# Shaping a minibinder against a DUF1844 protein

The target is a DUF1844 domain-containing protein from unclassified Deltaproteobacteria, possibly a single domain of it: MGKGPPSLGAPRFLDLVHSLQMGAMVGLGMIQGPGGKRPPVDLPGAKDAIDLLGVLQEKTKGNLTKEEEDVLREGLYHLRMGYMALMNAPPAGHEKGGNQR

The starting design is a 94-residue minibinder with three helices: MKVYTLSKEELKFFSELFDELSDKFKKQLKAVLKQLNMNNKEERRAFFRHVYNHFERFARRILKALLKEYKDSGKKEAFQEIKKFLKFFFRFPN

The two are predicted to dock like this:
């Protein structure tokens, strides 16, 4: 009976998830184009994408295959970790406060 | 010495490519949300609009930044990088 994900157009759900994840990764500066160029970091935009993925997870609960649920959960975990890492990054122009002469 | 490698035609090409990819993304997003059978048609439409607006804002910001960088640097490879990035970013296969 079921042959894995609902291939009844189901690749489109994972495509949506991947597109939102890519948007968040772009906002976090995690994606480089060829030649090593990255767009400017946009933490508010990245958070918005992460929050949208969270809403998507809640609104689809009980209606996803295991693969779809795993992709969404793992993506949210990695994006949230990346977001936290940038939140903890030293501010520009800030010197370490413990450096005395 | 300044080197301007972006022409009006190249800027128009990027604008048209972005619009085409955005239209394809909208159609695919609608199809996906219908498959998910969300509880409320109006809630589904609001979520679609929010996702689309977020995605469009991100894509426009990226395109704008990359086009500015390409114009300032004058490097023709940046043109190809912008093109590849937009296609990668809007990757809804088929």
């Amino acid at each position: 009976m079921g042959k894995g994900p609902p291939s009844l157009g189901a690749p489109r759900f994972l495509d949506l998830v991947h597109s939102l994840q890519m948007g968040a990764m772009v906002g976090l500066g995690m994606i480089q184009g060829p030649g090593g160029k990255r767009p400017p970091v946009d933490l508010p935009g990245a958070k918005d994408a992460i929050d949208l993925l969270g809403v998507l997870q809640e609104k689809t609960k009980g209606n996803l295959t295991k693969e779809e649920e795993d992709v969404l959960r793992e993506g949210l975990y990695h994006l949230r970790m990346g977001y936290m890492a940038l939140m903890n990054a030293p501010p520009a122009g800030h010197e370490k406060g413990g450096n005395q002469r | 010495m300044k080197v301007y490698t972006l022409s009006k035609e190249e800027l128009k090409f990027f604008s048209e490519l972005f619009d085409e990819l955005s239209d394809k993304f909208k159609k695919q997003l609608k199809a996906v949300l219908k498959q998910l059978n969300m509880n409320n048609k109006e809630e589904r439409r609001a979520f679609f609009r929010h996702v689309y607006n977020h995605f469009e804002r991100f894509a426009r910001r990226i395109l704008k930044a990359l086009l500015k960088e390409y114009k300032d640097s004058g490097k023709k490879e940046a043109f190809q990088e912008i093109k590849k990035f937009l296609k990668f970013f809007f990757r809804f296969p088929n």

The site is largely helical. One stretch of the target runs from Arg12 to Val26 and another from Pro44 to Thr60, both mixing leucines with charged residues. Between them lies a loop rich in glycine and proline that carries Pro34, Lys37 and Asp42.

Every structure and binding outcome here is computed, not measured. In each round a script mutates the reference, meaning the best design so far. Mutations always refer to the binder.

## Across the binder's helices and tail

Round 1 is L36E, in helix 1. The starting design has no reliable placement on the target, so we cannot say what Leu36, or any of its other residues, touches. Predicted binding moves downward. The mutant is no easier to place, and contacts cannot explain the loss.

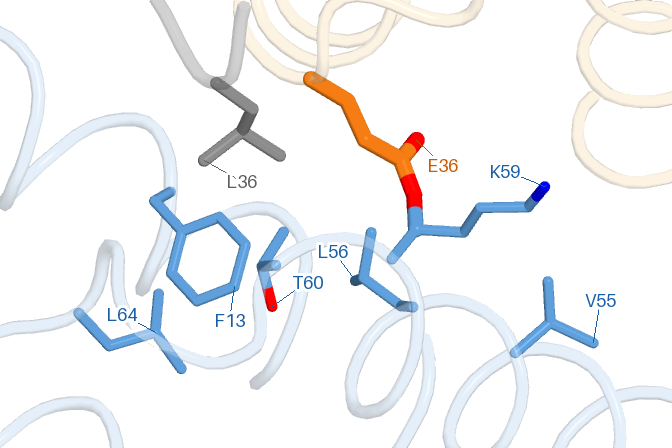
L36E, with the old side chain gray, the new one orange, and target residues including Phe13, Leu56 and Lys59 blue. Each close-up shows one of several predicted models, with close polar atoms joined by dashes; the text counts only contacts that most of the models share.

Round 2, Q28R, puts a positive charge in place of a neutral amide in helix 1. Modelled binding afterwards appears unchanged. The pose remains uncertain, and Gln28 stays.

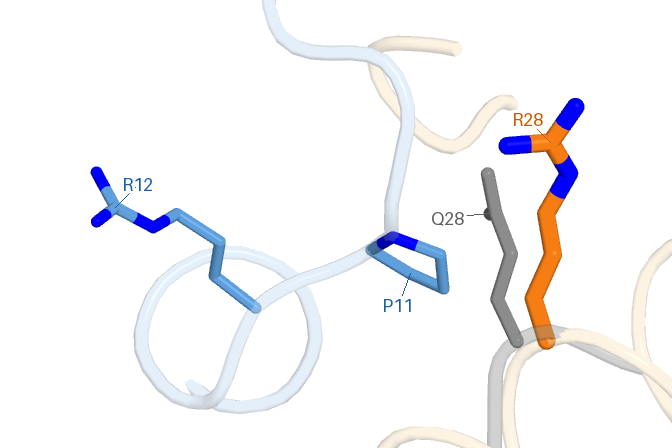
Q28R with target Pro11 and Arg12.

Round 3, F55A, cuts an aromatic side chain in helix 2 back to a methyl group. Against the reference, it is predicted to lose on binding. Lost hydrophobic surface could matter to either the fold or the interface, but there is no dependable pose to tell us.

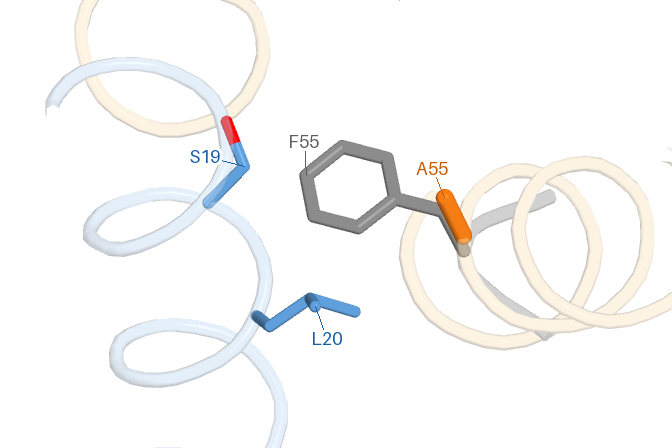
F55A with target Ser19 and Leu20.

Round 4, H54Q, exchanges the neighbouring imidazole for a flexible amide. The computed direction for binding is down. The complex is still unresolved, so I can only suspect that the ring is useful.

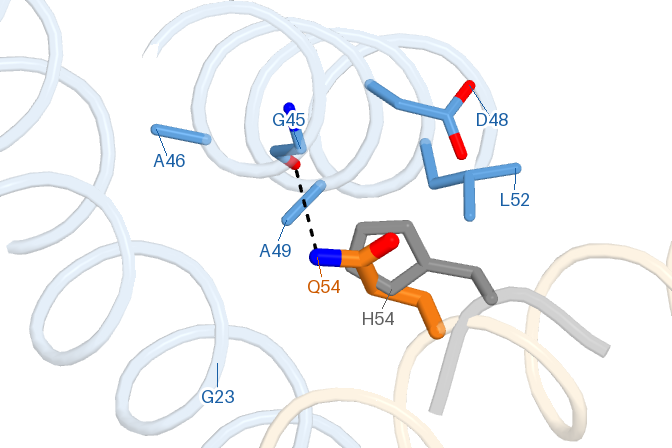
H54Q with target residues including Asp48, Ala49 and Leu52.

Round 5, E43V, removes an acid early in helix 2. Predicted binding looks reduced, again without a settled pose. Valine lacks the charge and is a poorer helix former, and either could contribute.

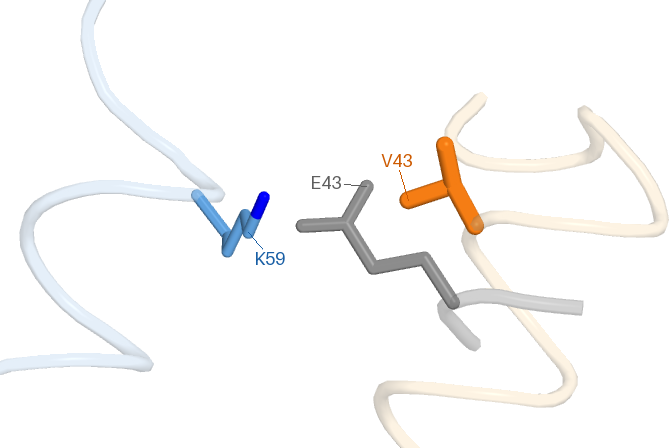
E43V with target Lys59.

Round 6, F25H, gives helix 1 a smaller, more polar ring. It likely falls behind the reference in modelled binding. Poorer hydrophobic packing is plausible, though there are no trustworthy contacts to check.

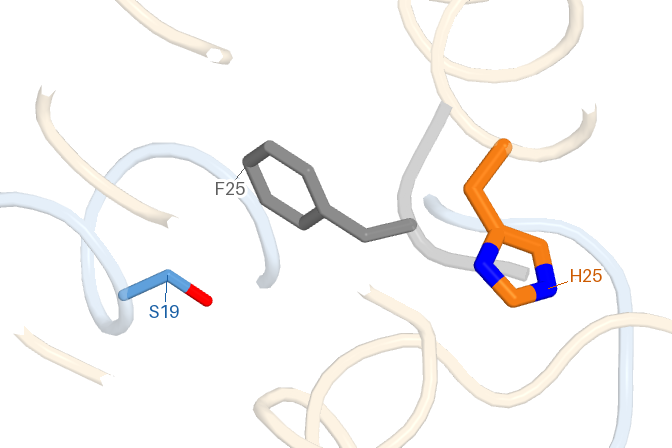
F25H with target Ser19.

Round 7, F92K, replaces an aromatic residue in the tail after helix 3 with a flexible cation. Expected binding goes down. The binder's placement stays ambiguous, as does the cause.

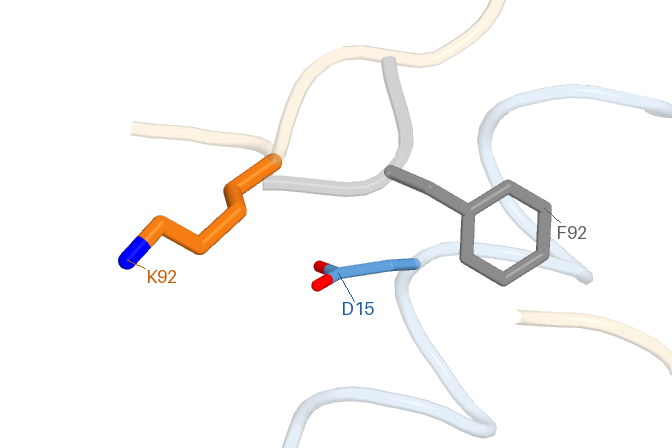
F92K with target Asp15, the old binder laid onto the new pose.

Round 8, F89I, trades a ring in helix 3 for a smaller, branched hydrocarbon. Predicted binding is tentatively improved, and the mutant becomes the reference. The binder now has a pose we can read, yet Ile89 makes no consistent contact in it. The benefit may be indirect, perhaps through relief of crowding.

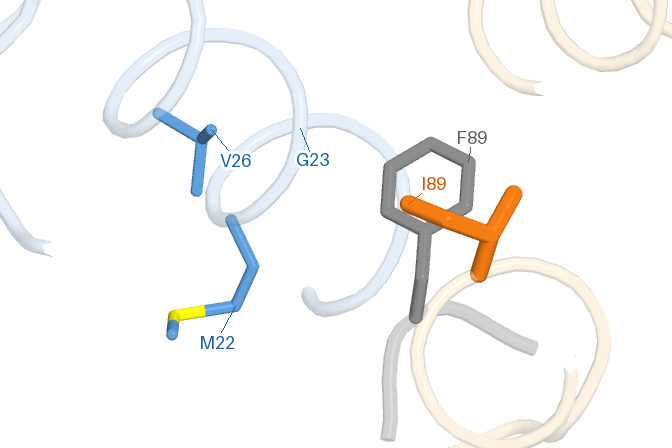
F89I with target Met22, Gly23 and Val26.

## Along the target's central loop

Round 9 is L66T, in helix 2, where Leu66 has no regular partner on the target. Against the reference, it is predicted to win by a wide margin, and it is carried forward with F89I.

Thr66 rests against target Pro34. Elsewhere, binder Asn37 now meets target Lys59 and hydrogen-bonds to its backbone. My inference is that the shorter side chain accommodates the target loop and lets the whole binder seat better.

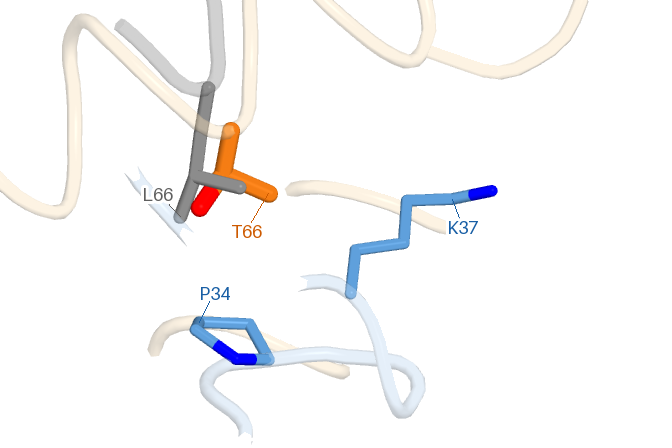
L66T with target Pro34 and Lys37.

Round 10, R57Y, replaces a helix 2 arginine that has no persistent target contact at this stage. Computed binding moves neither way, so Arg57 stays. Tyr57 touches and hydrogen-bonds to target Asp42, but contacts with target Leu8, Ser19 and Lys37 disappear elsewhere. The gains and losses may cancel.

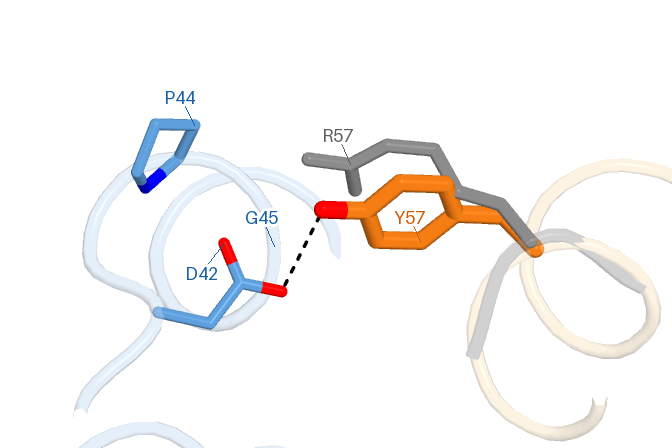
R57Y with target Asp42, Pro44 and Gly45.

## Facing the target's helices

Round 11 is Q28L, in helix 1, where Gln28 only grazes target Asp15. Modelled binding seems unchanged, and the mutation is not kept. Leu28 lies against target Pro11, Arg12, Asp15 and Leu16, and binder Val32 also reaches that leucine. Other contacts lapse, including the backbone hydrogen bond from binder Phe90 to target Ser19, which may offset the added packing.

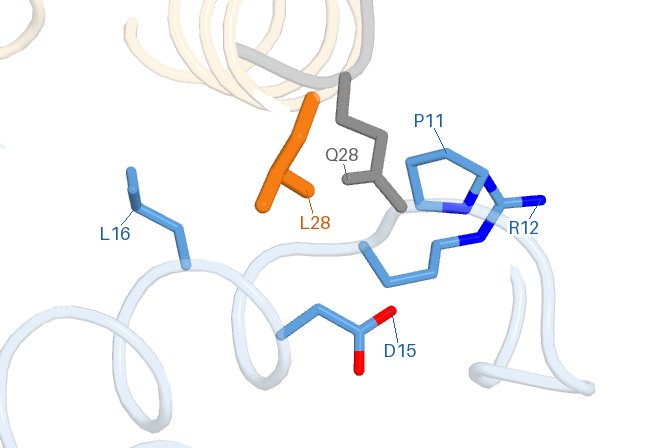
Q28L with target Pro11, Arg12, Asp15 and Leu16.

Round 12 is H54N. Binder His54 hydrogen-bonds to target Asp48 and fits against Asp48, Ala49 and Leu52. The mutant likely loses to the reference on predicted binding.

Asn54 keeps that hydrogen bond and adds one to the backbone of target Gly45. However, it gives up packing against Asp48, and binder Asn37 releases target Lys59. Since glutamine also fared worse, an amide probably cannot match the ring's combination of shape and polarity.

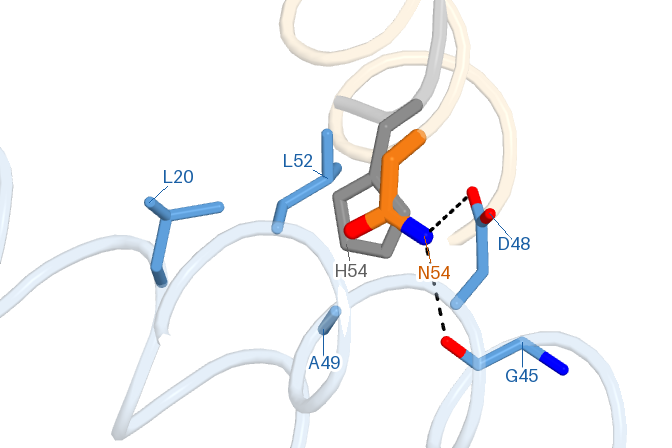
H54N with target residues including Gly45, Asp48, Ala49 and Leu52.

## Around target Asp42 and Pro34

Round 13, R57V, puts a short hydrophobe in place of Arg57, which still lacks a stable target partner. Expected binding shows no shift, and the reference stands. Val57 does not engage the target either. Some contacts with target Lys59 and Ser19 fade elsewhere without evident cost, and the position seems tolerant.

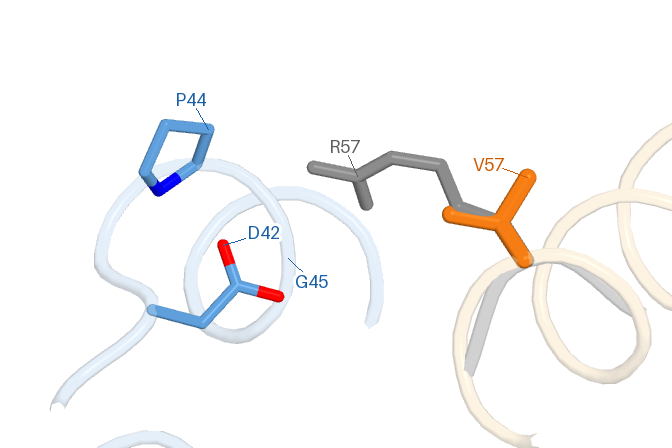
R57V with target Asp42, Pro44 and Gly45.

Round 14 is F85T, in helix 3, where Phe85 covers target Val26, Gly33 and Pro34. Computed binding appears reduced. Thr85 reaches only Pro34, and binder Asn37 loses its hydrogen bonds to target Lys59. Binder Phe88 picks up a contact with that proline, but threonine is probably too small to bridge the target's helix and loop.

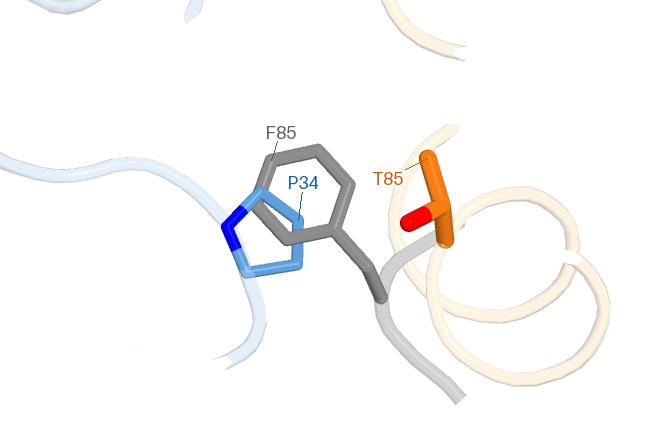
F85T with target Pro34, the old binder laid onto the new pose.

Round 15 is I62Y, in helix 2, where Ile62 touches both Pro34 and Pro39 of the target. Against the reference, it is predicted to lose heavily. Tyr62 retains only Pro39, and binder Thr66 also parts from Pro34. The long, rigid ring may push the loop away, undoing its fit at two binder positions at once.

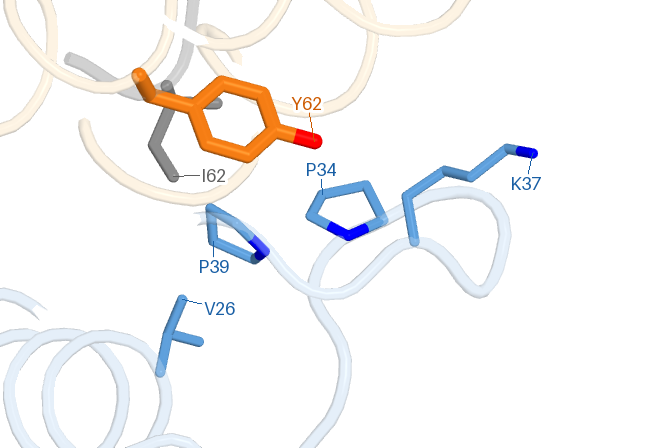
I62Y with target Val26, Pro34, Lys37 and Pro39.

## The edges of the interface

Round 16 is R91P, in the tail. Binder Arg91 lies against target Asp15 and His18 and forms a salt bridge with the aspartate. Predicted binding moves upward, and R91P joins the reference.

Pro91 sits on target Leu16 and Ser19, while target Arg12 gains a hydrogen bond from binder Gln28 and packing from binder Phe92. Proline restricts the backbone and may hold the tail in a useful shape. That apparently outweighs losing the salt bridge and binder Phe90's hydrogen bond to target Ser19.

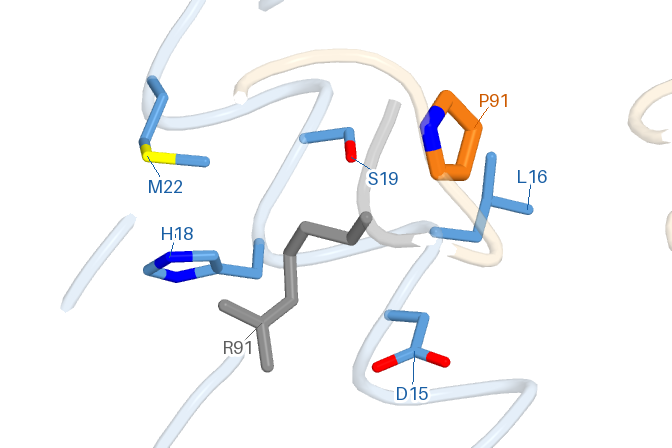
R91P with target Asp15, Leu16, His18, Ser19 and Met22.

Round 17 is E69Y, in helix 2, where Glu69 lies alongside target Lys37 in a salt bridge. Modelled binding looks sharply reduced. Tyr69 touches target Gly35 and Lys37 but cannot pair charges, and contacts with target Leu8, Arg12 and Asp48 are lost elsewhere. This salt bridge probably helps keep the wider interface aligned.

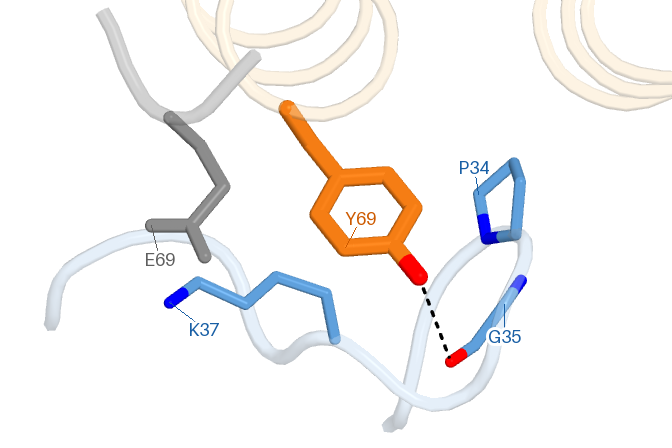
E69Y with target Pro34, Gly35 and Lys37.

Round 18, N37G, removes a side chain in the loop between helices 1 and 2. Despite its earlier bonds to target Lys59, Asn37 has no lasting contact in the current reference. The two designs likely tie on predicted binding, and Asn37 stays. Gly37 also makes no regular contact, so there was presumably little to lose.

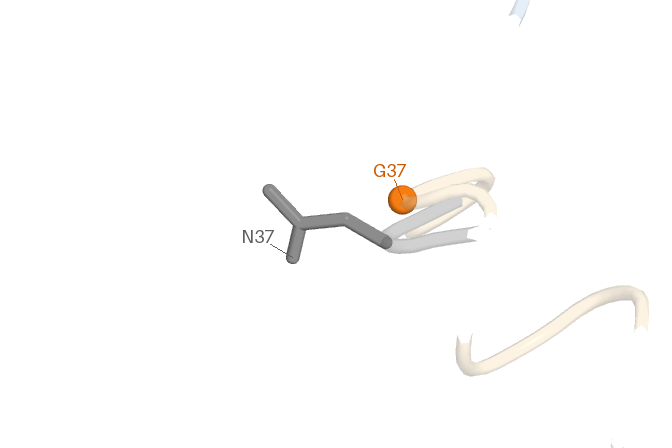
N37G, with no target residue near enough to be drawn.

## What the target wants

The best design overall is L66T/F89I/R91P, with a confidently modelled interface and far better predicted binding than the start: MKVYTLSKEELKFFSELFDELSDKFKKQLKAVLKQLNMNNKEERRAFFRHVYNHFERFARRILKATLKEYKDSGKKEAFQEIKKFLKFIFPFPN

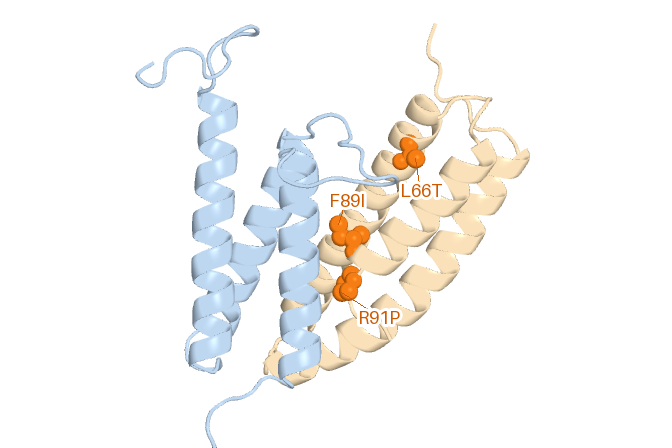
The final complex, with the target pale blue, the binder pale orange and the side chains that differ from the start as orange spheres.

The predictions favor a hydrophobic face on binder helix 2, spanning the target's helices. Binder Phe47 and Val51 meet target Leu52, binder Phe55 meets target Ser19 and Leu20, and binder Phe58 covers target Gly23 and Val26. Helix 1 adds Val32 and Leu36 against target Phe13. At binder position 54, beside target Asp48, histidine is preferred to either amide.

Around target Pro34, the favored binder set is a small Thr66, a branched Ile62 and a broad aromatic Phe85. Further along, the models favor binder Ile89, which now touches target Met22, followed by a rigid Pro91 on target Leu16 and Ser19 and an aromatic Phe92 by target Arg12.

Complementary charges line the rim. Binder Glu69 pairs with target Lys37 and binder Glu43 with target Lys59. Binder Arg57 and Arg61 both pair with target Asp42 in the final model, although position 57, like 28 and 37, tolerated the replacements tried.

The predictions argue most strongly against a bulky ring at binder position 62 and against trading the acid at 69 for tyrosine. They also disfavor making positions 25, 36, 55, 85 and 92 smaller or more polar in the ways tried. Extra local contacts are not enough on their own: the favored side chains appear to be those that let the rest of the interface settle around them.